Biochemist: What surface does this minibinder cover on the DUF1871 domain-containing protein from Bacillaceae?

The target sequence is: METKKACNVVKKHIDEWDAMNLLAGGAPLDEYDIETKQIVEALPEIKHFSELAEKIKEIFDNMFDEEHNNDDCLHVAHCIWMELRREEDSVFFSE

The 63-residue starting binder is: MNELEELEKKIIRRAIARVVRRRFSKEEAELLYSNKIDIGELYEEYRDEFEEIIEESERKLLA

Structural biologist: It covers an acidic patch of helices and loops, where the target's E31, E35, D65 and E66 lie among hydrophobic residues such as L22, I34, M63 and F64. All structures and binding effects discussed here are computed, not measured.

Biochemist: What does S34R do in the binder?

Structural biologist: Predicted binding is essentially unchanged, so the starting design remains the current lead. Neither serine nor arginine at this helix 2 position makes lasting contact with the target.

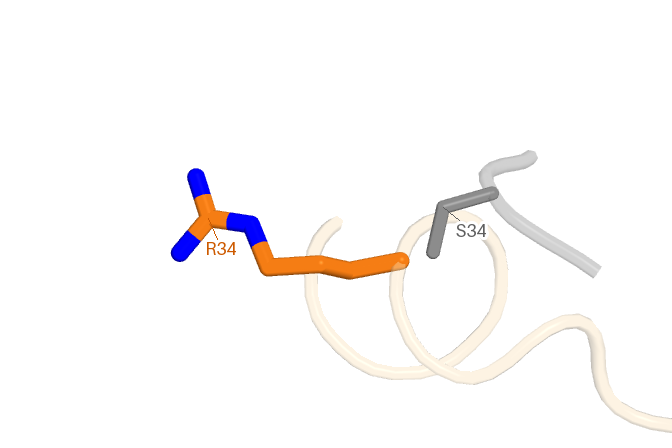
S34R in superimposed binders, with the old side chain gray and the new orange; target residues, blue elsewhere, are too distant to appear. Only one of the repeated predictions is pictured each time, with dashes for its possible hydrogen bonds; some don't hold up in repeat predictions, and the text doesn't count them.

Biochemist: And K10H+K60T?

Structural biologist: That variant is predicted to bind far more weakly. The binder's K10 forms a salt bridge and backbone hydrogen bond with target E31, while K60 rests against target N62 and M63. The variant cannot be placed reliably, and either lysine's loss could be responsible.

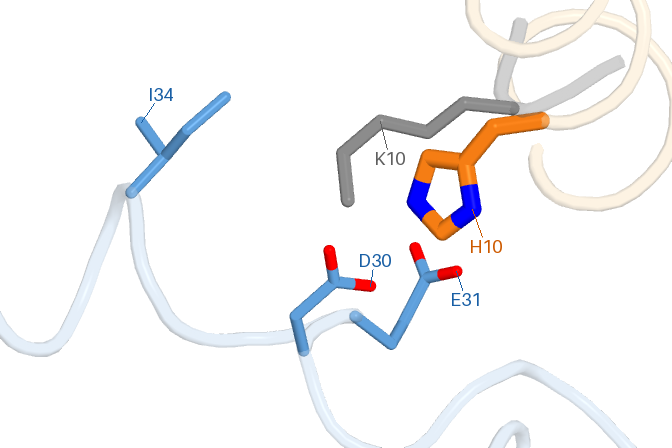
K10H overlaid on the earlier pose, beside target D30, E31 and I34.

Biochemist: How does L61I fare?

Structural biologist: The predicted effect is neutral, and it is not kept. In helix 3, leucine grazes target I34 and M63; isoleucine settles against I34 without evident benefit.

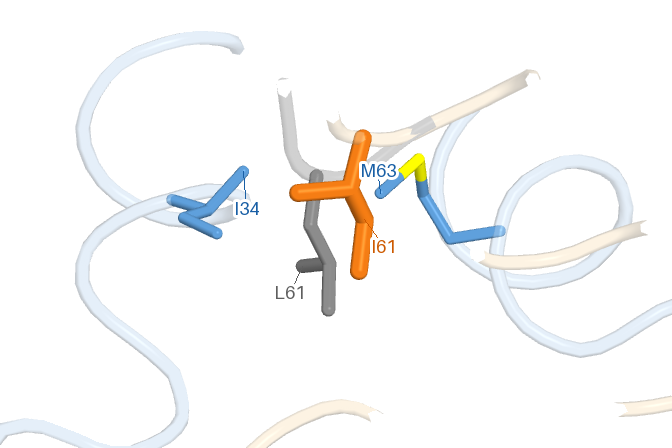
L61I beside target I34 and M63.

Biochemist: What about L31F+L61I?

Structural biologist: Predicted binding stays about level, leaving the current lead in place. Isoleucine again meets target I34, while binder position 31 has no persistent partner with either side chain.

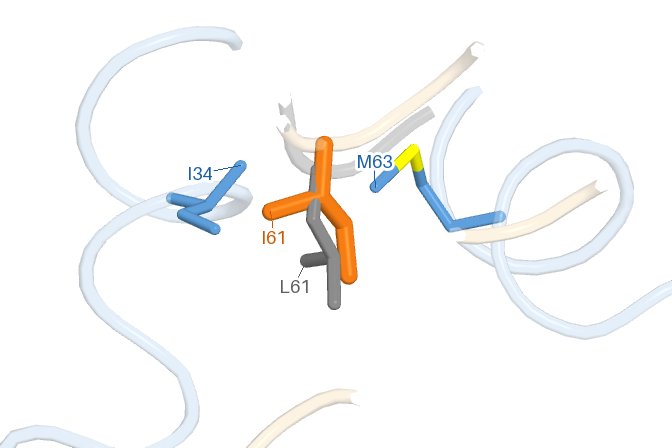
L61I with target I34 and M63.

Biochemist: What happens with S57T?

Structural biologist: It is predicted to bind more tightly and becomes the current lead. Neither residue at this helix 3 position steadily touches the target. Elsewhere, binder K60 gains a hydrogen bond to target N62, and binder R21 loses one to the backbone of target A19. The benefit may be indirect.

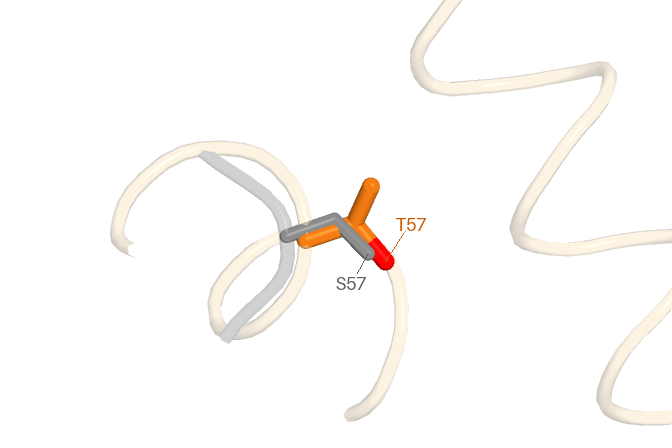
S57T, with no target residue near enough to show.

Biochemist: And A17W+K60W?

Structural biologist: The predicted effect is strongly negative. The binder's small A17 fits against target L22, and K60 hydrogen-bonds to target N62. Tryptophan could crowd either site, but no dependable model of the complex emerges to show which matters.

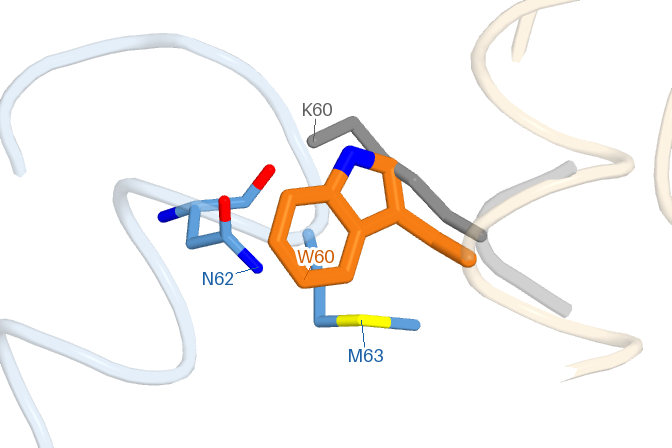
K60W overlaid on the earlier pose, beside target N62 and M63.

Biochemist: What comes of R13V+R21M?

Structural biologist: This variant is predicted to bind more weakly. These helix 1 arginines form salt bridges with target E31 and E66, respectively. Valine retains contact with target P28 and methionine lies against target N21 and L22, but neither carries a charge. Binder R18 and R22 also lose their bridges to target D65. New packing elsewhere apparently cannot make up for the lost charge pairing.

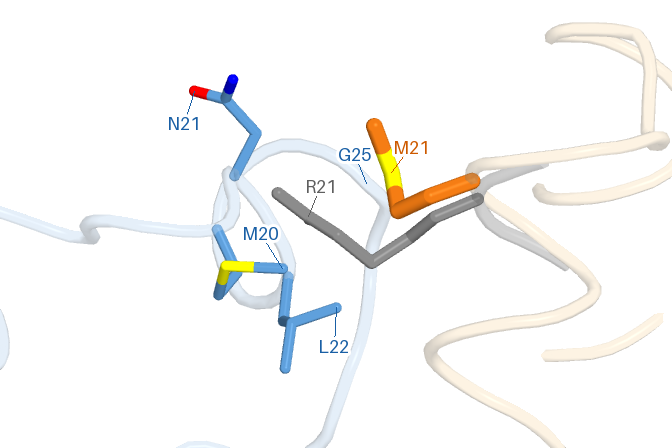
R21M in superimposed binders, with target M20, N21, L22 and G25.

Biochemist: How about K60G?

Structural biologist: Its predicted effect is negative. Lysine hydrogen-bonds to target N62 and lies along N62 and M63, whereas glycine only brushes M63. Those losses probably matter, and glycine may also loosen helix 3.

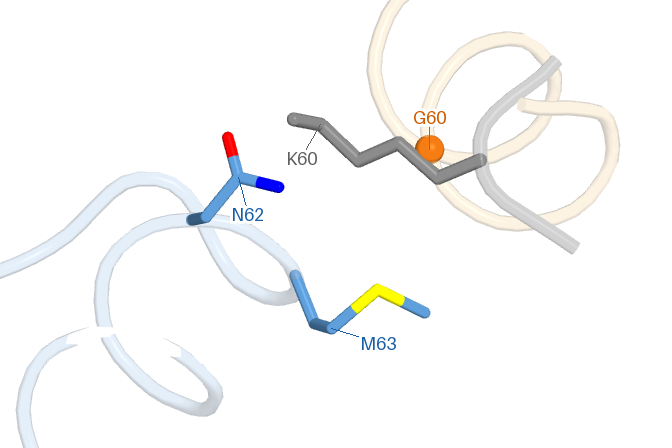
K60G beside target N62 and M63.

Biochemist: And R22K+L61Q?

Structural biologist: Binding is predicted to be much weaker. Binder R22 engages target D65 through a salt bridge, packing and a backbone hydrogen bond, while L61 skims target I34 and M63. Lysine keeps the charge but lacks arginine's hydrogen-bonding geometry, and glutamine puts a polar group near hydrophobic ones. Either could hurt, but the new contacts are uncertain.

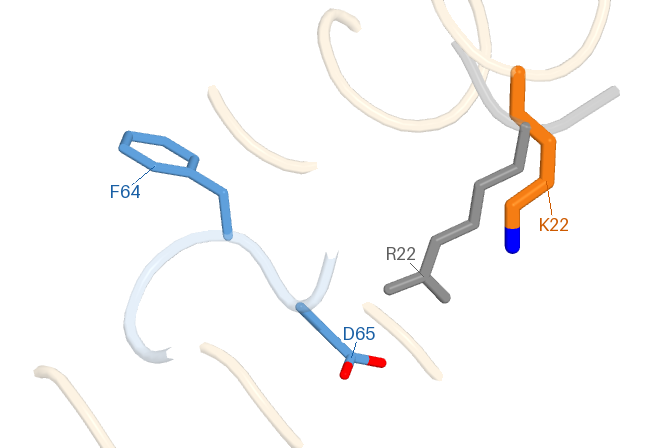
R22K beside target F64 and D65.

Biochemist: What does R14V+R18T do?

Structural biologist: It has a large negative predicted effect. Binder R14 pairs with target E31 and E35, R18 pairs with target D65, and both lean on target F64. The variant has no trustworthy placement, but short, uncharged side chains presumably cannot do this double duty.

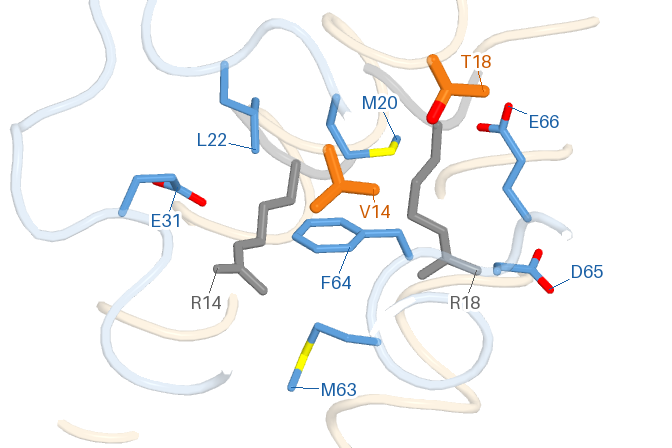
R14V+R18T among target residues including E31, F64 and D65.

Biochemist: What about Y33L?

Structural biologist: The predicted effect is positive, making this the current lead. Tyrosine has no stable contact from helix 2, but leucine nestles against target N21. Binder R21 also gains hydrogen bonds to target N21 and the A19 backbone, although binder R22 and K60 give up some hydrogen bonding. The smaller side chain may fit this target loop better.

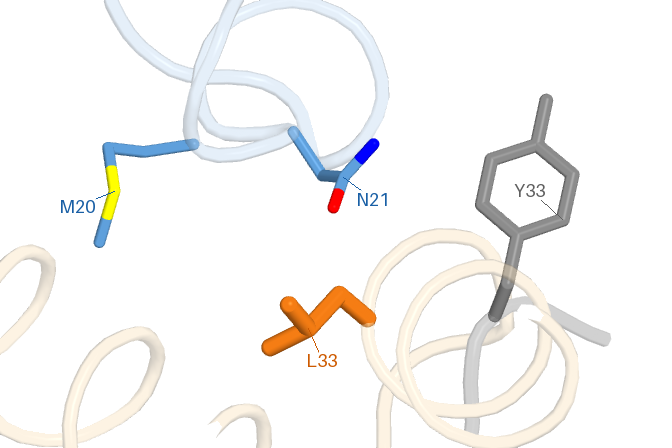
Y33L in superimposed binders, with target M20 and N21.

Biochemist: And E56K?

Structural biologist: It is predicted to bind more weakly. Binder E56 sits near the similarly charged target D65, so reversing its charge looks attractive. Yet lysine finds no steady partner, and although binder K60 regains a hydrogen bond to target N62, the design suffers. The contacts do not explain why.

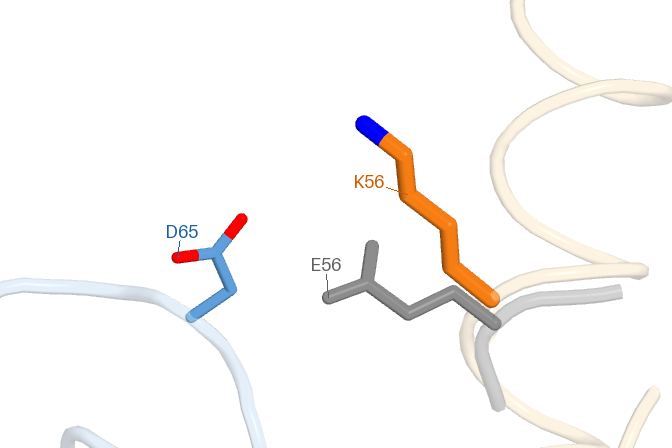
E56K beside target D65.

Biochemist: How does R18D fare?

Structural biologist: Far weaker binding is predicted. Aspartate loses the salt bridge to target D65 and the hydrogen bond to the target's F64 backbone, scarcely reaching F64 at all. Binder A17 also loses its packing against target L22. This single substitution suggests that length and positive charge matter here.

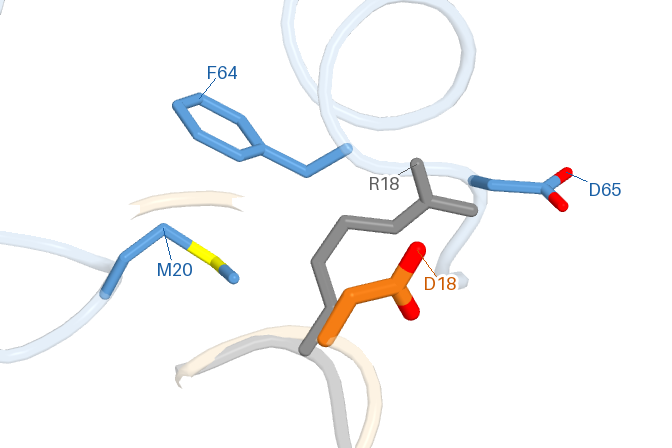
R18D with target M20, F64 and D65.

Biochemist: What happens with E6R+L61I?

Structural biologist: The pair is predicted to bind more tightly, and both are carried forward. Binder I61 rests on target I34, and binder K10 shifts its packing from target E31 to I34. Position 6 makes no consistent contact, though arginine might suit the acidic target at a distance. L61I is neutral in an earlier background, but E6R is not tested alone, so the credit stays with the pair.

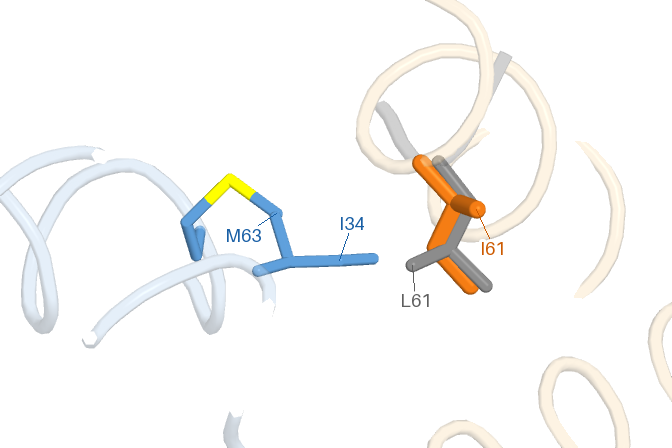
L61I next to target I34 and M63.

Biochemist: And L31F+S34R?

Structural biologist: The predicted effect is positive, and this becomes the current lead. Binder position 31 still lacks a steady contact, and position 34 only grazes target A24 and G25, before and after. Both substitutions appear in earlier neutral variants, and the contacts leave this gain unexplained.

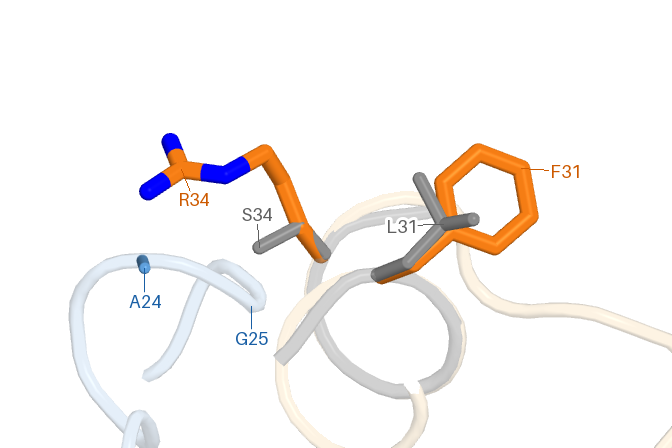
L31F+S34R with target A24 and G25.

Biochemist: What about R14V+R18H?

Structural biologist: That variant is predicted to bind far more weakly. No reliable bound arrangement emerges. Valine and a mostly uncharged histidine probably cannot replace the arginines' salt bridges to target E31, E35 and D65.

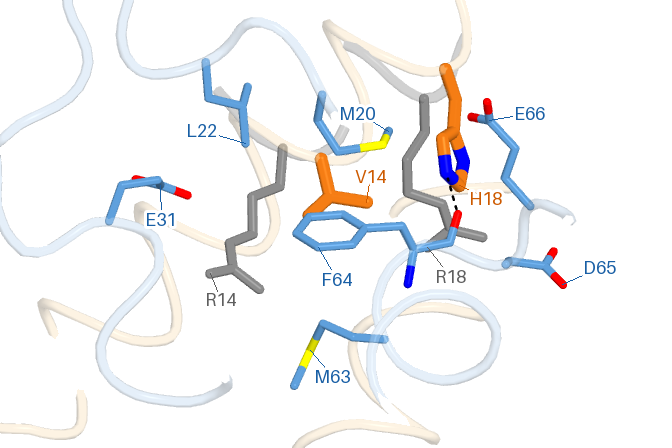
R14V+R18H among target residues including E31, F64 and D65.

Biochemist: And A63Q?

Structural biologist: Predicted binding hardly changes, so alanine stays. At the binder's C-terminus, alanine has no regular contact, and glutamine merely brushes target Q38 and M63.

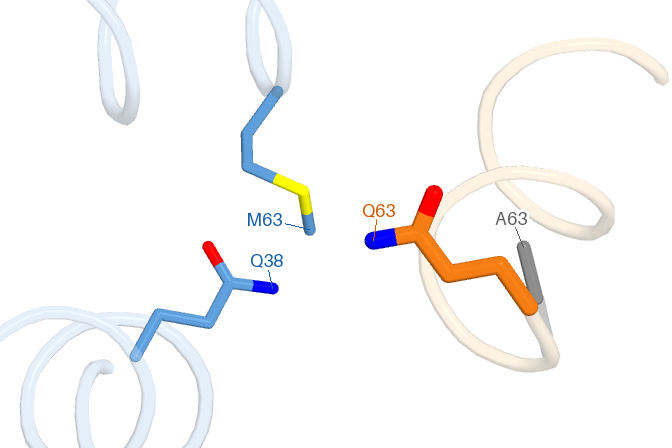
A63Q beside target Q38 and M63.

Biochemist: Which design comes out best overall?

Structural biologist: The one carrying E6R+L31F+Y33L+S34R+S57T+L61I. It is predicted to bind far more tightly than the start, with a confidently modelled interface.

Its sequence is: MNELERLEKKIIRRAIARVVRRRFSKEEAEFLLRNKIDIGELYEEYRDEFEEIIEETERKILA

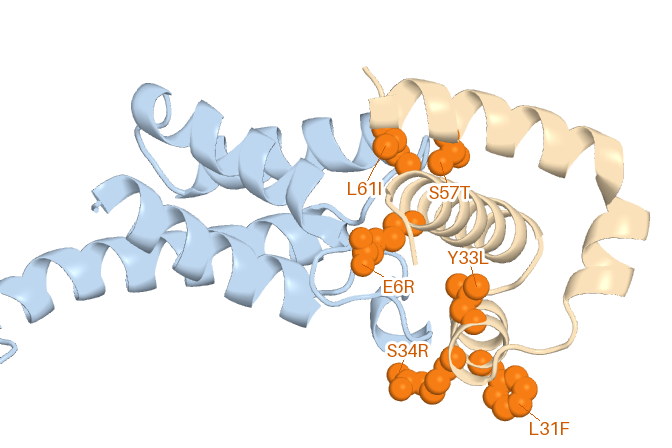
The final complex, with the target pale blue, the binder pale orange and side chains that differ from the start as orange spheres.

Biochemist: So what does this target want from a binder?

Structural biologist: The predictions favor long, positive side chains along binder helix 1: K10, R13 and R14 facing target E31, with R14 also reaching E35; R18 and R22 facing target D65; and R21 facing target E66. Several also supply packing or backbone hydrogen bonds. Only R18 is tested alone, so the case for the others rests on paired substitutions and modelled contacts.

Around that core, the models favor a small A17 against target L22, leucine at 33 against target N21, and lysine at 60 along target N62 and M63, and they accommodate isoleucine at 61 against target I34. Binder T57 is favored without steady contact, while R6, F31 and R34 are supported only in combinations. The predictions argue against shortening, neutralizing or reversing the basic interface residues, putting tryptophan at both 17 and 60, or swapping binder E56 for lysine simply because an acid lies nearby.